# Side-chain changes in a minibinder against phosphoribosyl-AMP cyclohydrolase

Target, phosphoribosyl-AMP cyclohydrolase from *Sinorhizobium medicae*: MMTLTFASPPQNKSDLETGPAFTPRFDEKGLITAVVTDAGDGALLMVAHMNAEALALTLETGVAHYYSRSRRRLWKKGESSGNVQAVREIRTDCDQDAIWLKVSVAGHDATCHTGRRSCFYRTVGVDEGQAKLVITDDERHFDLKQVYAES

Starting binder, 75 residues: QNPFENYQIYYADLPGGGVVVLPFEYDRREGRYVVARVFLNFRRVTDVTVTPTDDPNRYIVTDADGTRYEVTRIQ

Predicted structure:
Amino acid sequence: MMTLTFASPPQNKSDLETGPAFTPRFDEKGLITAVVTDAGDGALLMVAHMNAEALALTLETGVAHYYSRSRRRLWKKGESSGNVQAVREIRTDCDQDAIWLKVSVAGHDATCHTGRRSCFYRTVGVDEGQAKLVITDDERHFDLKQVYAES
Amino acid sequence: QNPFENYQIYYADLPGGGVVVLPFEYDRREGRYVVARVFLNFRRVTDVTVTPTDDPNRYIVTDADGTRYEVTRIQ
Repeated sequence: MMTLTFASPPQNKSDLETGPAFTPRFDEKGLITAVVTDAGDGALLMVAHMNAEALALTLETGVAHYYSRSRRRLWKKGESSGNVQAVREIRTDCDQDAIWLKVSVAGHDATCHTGRRSCFYRTVGVDEGQAKLVITDDERHFDLKQVYAES
Repeated sequence: QNPFENYQIYYADLPGGGVVVLPFEYDRREGRYVVARVFLNFRRVTDVTVTPTDDPNRYIVTDADGTRYEVTRIQ
């Protein structure tokens, strides 16, 4: 069975930026950054990394797949929590070195393992000359003990 | 053209951490959604049977060994 594969990005900038070929630019570790938003309201949910296999699986299944740098393995979002991401649209940036996934989240609508809708639940600020974090989205969409104890 | 506008996706987590994914793709000749591919544990499989249930949001996938997986629509 043949897995979808990707050609290398062209050197010609016009071909890269305005041509019809999808030639994602993976970094030196074989990874591309994926930015993930809710397809319904545009909320930024998470940022992750894909290798070529994860990107191909995502395109072929319509279910978002990622690559874990720390575990050196493929993973599917929601494999433990059931909050799987159904892809509605995929875009890339002008030089094709980032992926934008627009998804619908199944299950509890909680992309973050903390139970929050988004992994971006803290605001960065400065207080007395130091960078600080303040939690700005503290709503939890599921009981962490119930969901993760079953995985 | 956006390929995902033609997908309906049915999904199940398997015991032991596996997954089943059934993308249903709209077939213009048939005028309906048909199973485009079946994925089991991150691999495309072809020796499977996909059977509807009384619930239009649920299908049964039966693999070559006779193991049955219930998949639910998520898209």

The site comprised a target helix bearing Leu57 to Thr61, the following loop with Gly62, Val63 and His65, a strand from Ala86 to Ile90, and a polar region around Lys76. In the starting complex, binder Phe4 lay between the helix end and the strand, while the binder's first three strands covered the surface from target Leu57 to Lys76.

The structures and binding effects described here are plausible, but all were computed rather than measured. Each trial was compared with its parent, the best design up to that point.

## 1. Pro23 to Asp

Changing Pro23 to Asp, in the binder's second strand, greatly reduced predicted binding. The proline had rested against target Thr61, whereas the variant could not be placed reliably on the target. A carboxylate here may be costly to desolvate and repelled by nearby target Glu60. The parent was kept.

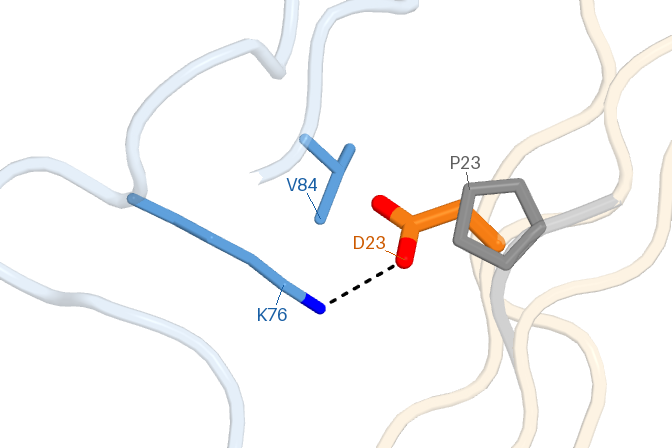
Pro23 to Asp, with the old binder laid onto the new pose, showing the old side chain in gray, the new in orange, and target Lys76 and Val84 in blue. In every panel, a dashed line is a polar contact in that particular model; only those that persist from model to model count as bonds in the text.

## 2. Tyr7 to Gln, Asp13 to His, Phe39 to Tyr

Tyr7 to Gln and Asp13 to His in the first strand, with Phe39 to Tyr in the third, left predicted binding essentially unchanged. The binder shifted, and Gln7 only grazed the target where tyrosine had covered Thr61 and Gly62. His13 traded a salt bridge with target Lys76 for hydrogen bonds to the backbone of Ser80 and Ser81. Tyr39 retained target Thr61 but lost Leu57 and Glu60. Gains and losses may have cancelled, and the changes were not retained.

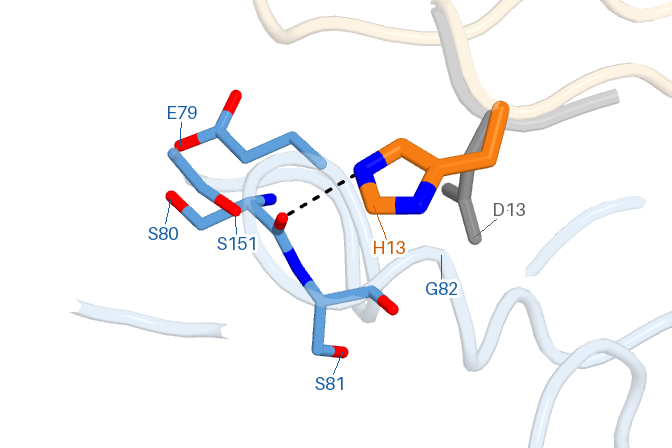
Asp13 to His, with the old binder laid onto the new pose, near target Glu79, Ser80, Ser81 and Gly82.

## 3. Pro23 to Asn

Predicted binding was about the same after Pro23 was changed to Asn. The amide stayed against target Thr61 and hydrogen-bonded to its backbone, although binder Tyr11 lost its hydrogen bond to target Lys76. Since Asn and Asp are similar in size, the loss in trial 1 probably reflected charge more than the removal of proline. The parent stood.

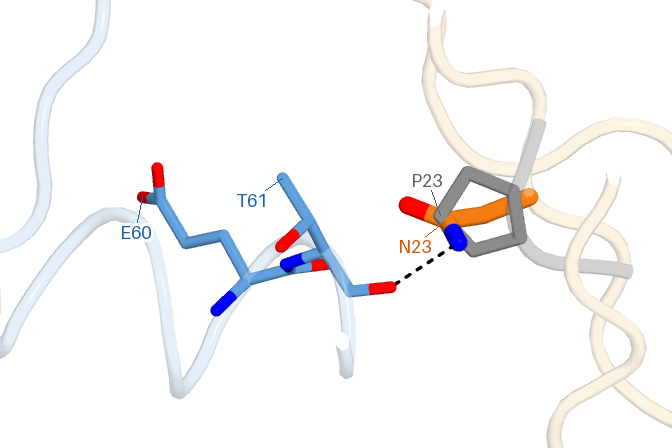
Pro23 to Asn beside target Glu60 and Thr61.

## 4. Tyr7 to Arg

Tyr7 to Arg had no appreciable effect on predicted binding. Aromatic packing against target Thr61 and Gly62 gave way to hydrogen bonds with the backbone of Leu59 and Glu60, as suits a cation at a helix's C-terminal end. However, the binder moved, and its Tyr11 and Asp13 lost their interactions with target Lys76, perhaps offsetting the gain. The change was dropped.

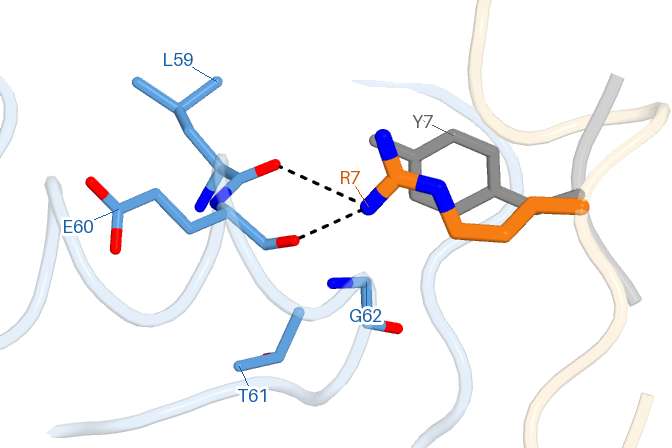
Tyr7 to Arg with target Leu59, Glu60, Thr61 and Gly62.

## 5. Tyr7 to Met, Val19 to Glu, Phe42 to Tyr

Together, Tyr7 to Met, Val19 to Glu and Phe42 to Tyr greatly improved predicted binding. In the second strand, Val19 had simply touched target Lys76; Glu19 formed a salt bridge with it and a hydrogen bond to His65. Loop residue Tyr42 preserved the packing against target Leu57 and His65, reached Leu74 and hydrogen-bonded to Glu79. Met7 made only marginal contact. A better match to the polar region is a likely explanation, though no change was tested alone. All three entered the new parent.

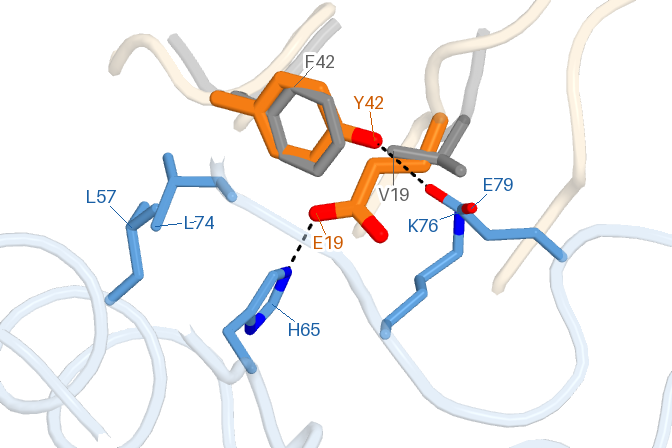
Phe42 to Tyr and Val19 to Glu among target Leu57, His65, Leu74, Lys76 and Glu79.

## 6. Phe39 to Pro, Gln75 to Arg

With Phe39 changed to Pro and the C-terminal Gln75 to Arg, predicted binding was sharply reduced. No dependable arrangement of the complex emerged. Phe39 had covered target Leu57, Glu60 and Thr61, and Gln75 had hydrogen-bonded to target Arg88 and the Val87 backbone. Proline removes the aromatic surface and may distort the strand, while arginine could repel Arg88. Neither change was kept.

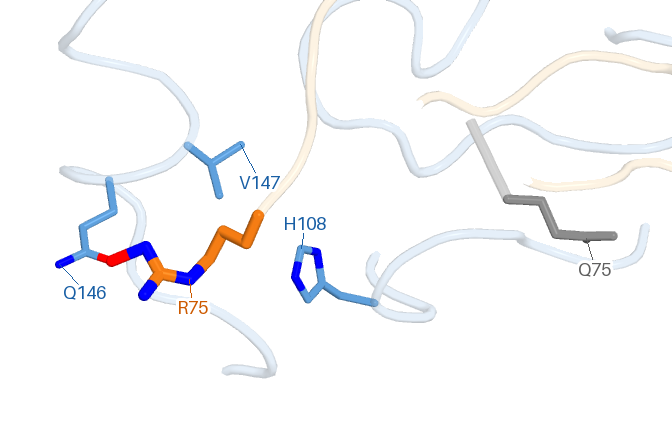
Gln75 to Arg, with the old binder laid onto the new pose, and target His108, Gln146 and Val147.

## 7. Phe4 to Ile, Val21 to Ser, Arg37 to Gly

The combination of Phe4 to Ile, Val21 to Ser and Arg37 to Gly reduced predicted binding by a wide margin and was discarded. In the N-terminal loop, Ile4 still met target Val87 and Ile90 but lacked the ring's contacts with Leu59 and Arg88. Ser21 remained against target Thr61, while Gly37, in the third strand, lost the hydrogen bond to the target's Glu60 backbone. Binder Glu19 also lost its salt bridge. The effects could not be separated.

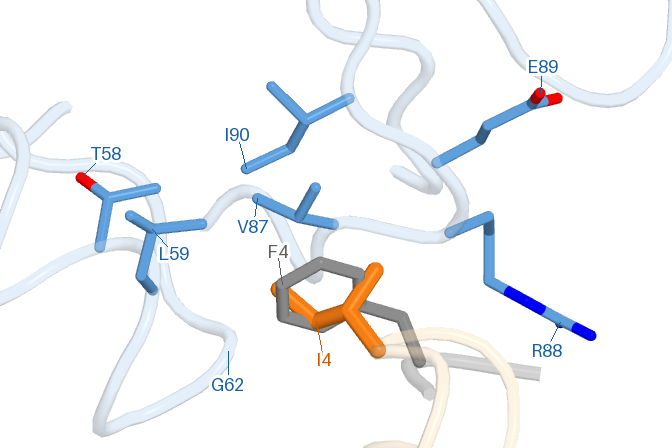
Phe4 to Ile with target Leu59, Gly62 and Val87 to Ile90.

## 8. Phe4 to Leu

Phe4 to Leu alone reduced predicted binding. Phenylalanine had spanned target Leu59, Gly62, Val87, Arg88 and Ile90, of which leucine retained only Ile90. Hydrophobicity therefore appeared insufficient, and the broad, flat ring probably filled the space between helix and strand more completely. Phe4 was retained.

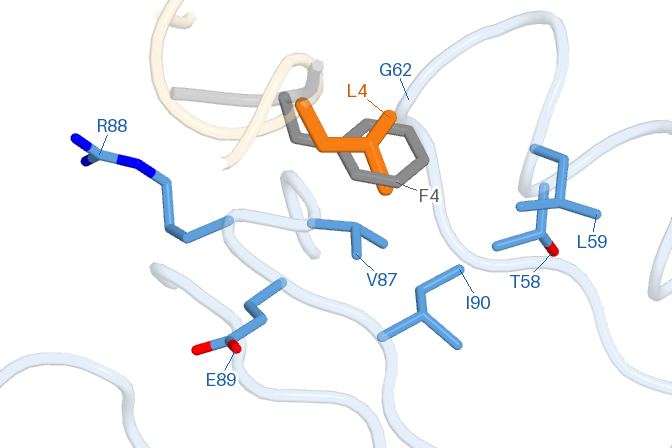
Phe4 to Leu with target Leu59, Gly62 and Val87 to Ile90.

## 9. Pro23 to Val

When Pro23 was changed to Val, predicted binding improved, and the variant became the parent. Valine lay against target Thr61 just as proline had, so the local contacts did not explain the gain. Elsewhere, binder Tyr11 reached target Val63, and binder Arg44 reached target Met1. An uncharged, β-branched residue may support this strand better than Pro, Asn or Asp.

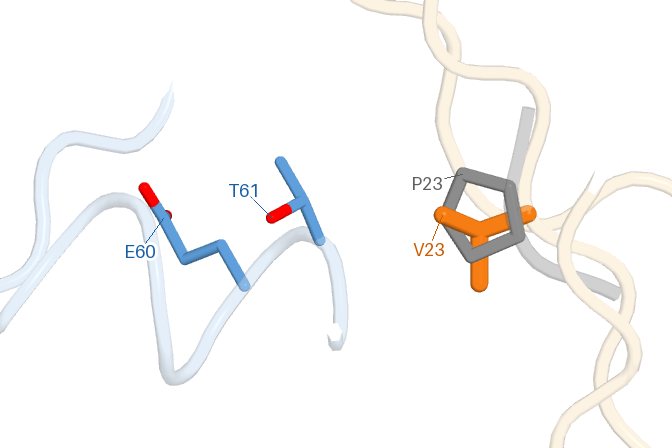
Pro23 to Val beside target Glu60 and Thr61.

## 10. Phe4 to Leu, Gly17 to Asn

Pairing Phe4 to Leu with Gly17 to Asn reduced predicted binding. Leu4 held the target strand from Val87 to Ile90 but lost Leu59 and Gly62. In the second strand, Asn17 contacted target Arg73 and Glu79 and hydrogen-bonded to the Leu74 backbone, where glycine had scarcely reached the surface. In light of trial 8, losing the ring probably outweighed any benefit. Both changes were set aside.

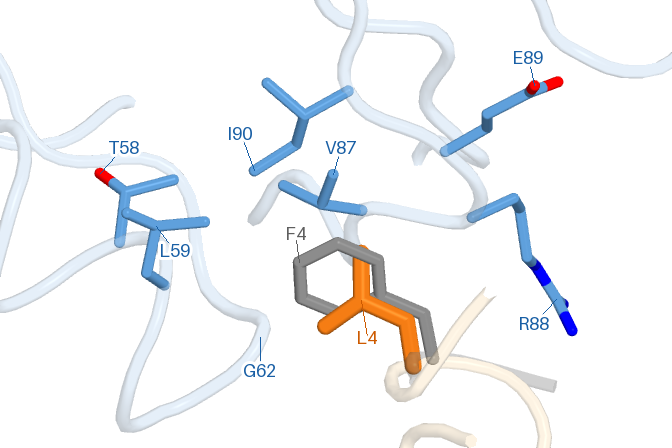
Phe4 to Leu amid target Thr58, Leu59, Gly62 and Val87 to Ile90.

## 11. Gly18 to Arg, Tyr42 to Phe

Gly18 to Arg, with the reversion of Tyr42 to Phe, slightly improved predicted binding. Arg18, like the glycine before it in the second strand, only brushed target Lys76. Phe42 kept the packing against target Leu57, His65 and Leu74, suggesting that the hydroxyl, which made no hydrogen bond to the target in this parent, was dispensable. Binder Ile74 gained contact with target Val84, while binder Glu19 lost its salt bridge. The source of the small gain was unclear, and both changes were carried forward.

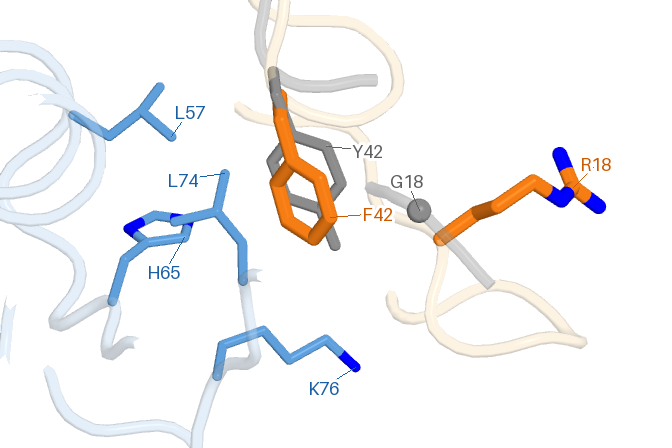
Tyr42 to Phe and Gly18 to Arg with target Leu57, His65, Leu74 and Lys76.

## 12. Ile9 to Arg

Ile9 to Arg, in the first strand, left predicted binding effectively unchanged and was not adopted. Arginine kept the contact with target Gly62, added Thr61 and hydrogen-bonded to the backbone of Gly62 and Val87. It also brought positive charge close to target Arg88, which may have cancelled the benefit.

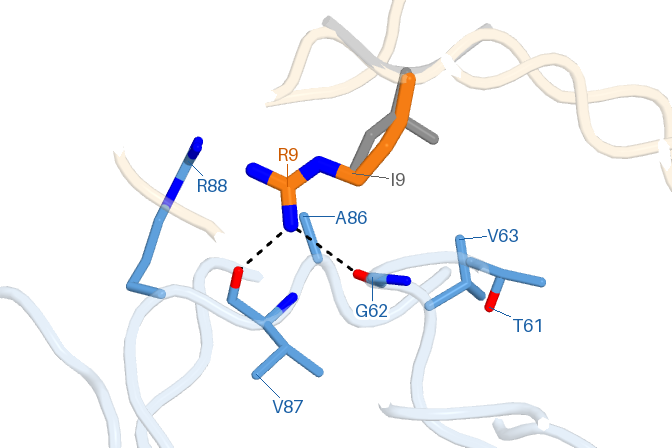
Ile9 to Arg near target Thr61, Gly62, Val87 and Arg88.

## 13. Val21 to Ile

Predicted binding held roughly steady when Val21 was changed to Ile. The larger second-strand side chain touched target Val63 as well as Thr61, but binder Tyr11 lost its own contact with Val63. Packing seemed merely to have been redistributed, and valine stayed.

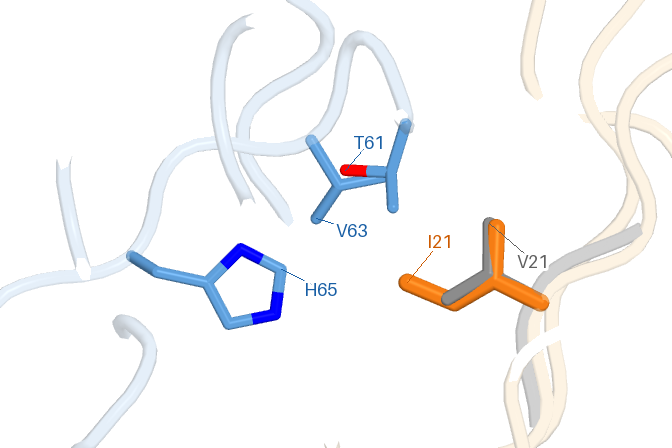
Val21 to Ile with target Thr61, Val63 and His65.

## 14. Asn2 to Leu, Gln75 to Arg

Asn2 to Leu and Gln75 to Arg, at opposite ends of the binder chain, together reduced predicted binding. Leu2 touched target Glu89 but lacked asparagine's hydrogen bond to the Arg88 backbone. Arg75 bonded to the backbone of target Val87, yet replaced glutamine's hydrogen bond to Arg88 with a close approach of like charges. Either change could have been responsible, and neither was retained.

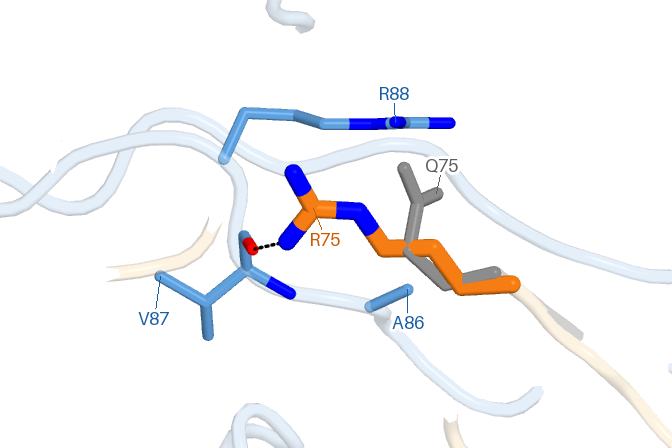
Gln75 to Arg alongside target Ala86, Val87 and Arg88.

## 15. Met7 to Ser

Changing Met7 to Ser reduced predicted binding. Methionine had skimmed target Leu59 to Gly62, whereas serine made no persistent contact. Because Tyr, Gln and Arg had performed comparably in earlier designs, a side chain long enough to reach the helix end may matter more than its exact chemistry. Met7 was kept.

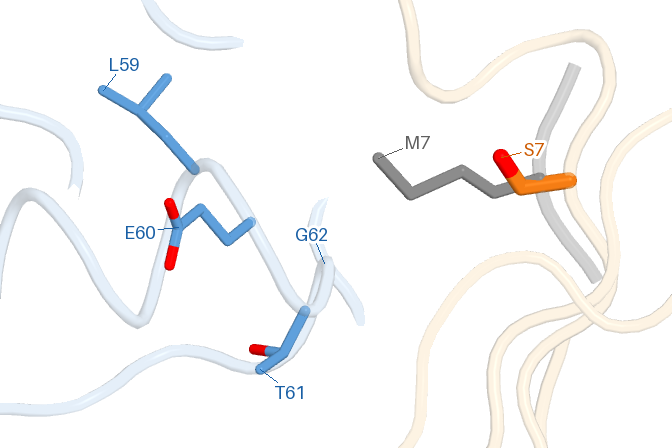
Met7 to Ser with target Leu59, Glu60, Thr61 and Gly62.

## The final design and the target's preferences

The best design overall came from trial 11: QNPFENMQIYYADLPGGREVVLVFEYDRREGRYVVARVFLNFRRVTDVTVTPTDDPNRYIVTDADGTRYEVTRIQ

It differed from the start by Tyr7 to Met, Gly18 to Arg, Val19 to Glu and Pro23 to Val. Its predicted binding was greatly improved, and its interface was modelled with confidence.

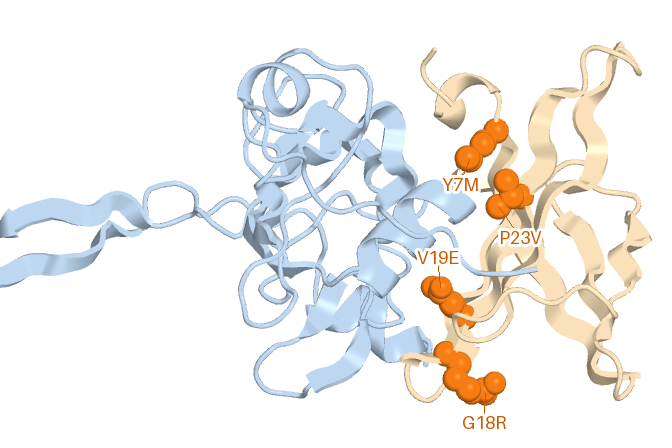
The final complex, with the target in pale blue, the binder in pale orange and side chains differing from the start as orange spheres.

The predictions favored an aromatic ring at binder position 4, between the target's helix and strand, and valine at position 23 against target Thr61. The best designs also held Phe39 and either Phe or Tyr at 42 against target Leu57, with Val or Ile serving equally at 21. Near target His65 and Lys76 they carried the acidic Asp13 and Glu19, although the contribution of Glu19 was not isolated and its salt bridge did not persist. A long side chain was preferred at position 7, and the neutral amides Asn2 and Gln75 were favored as a pair beside target Arg88.

The predictions argued against a smaller aliphatic residue at binder position 4, serine at 7 and negative charge at 23. Less certainly, because these changes came only in combinations, they also disfavored proline or glycine in the third strand and positive charge at position 75.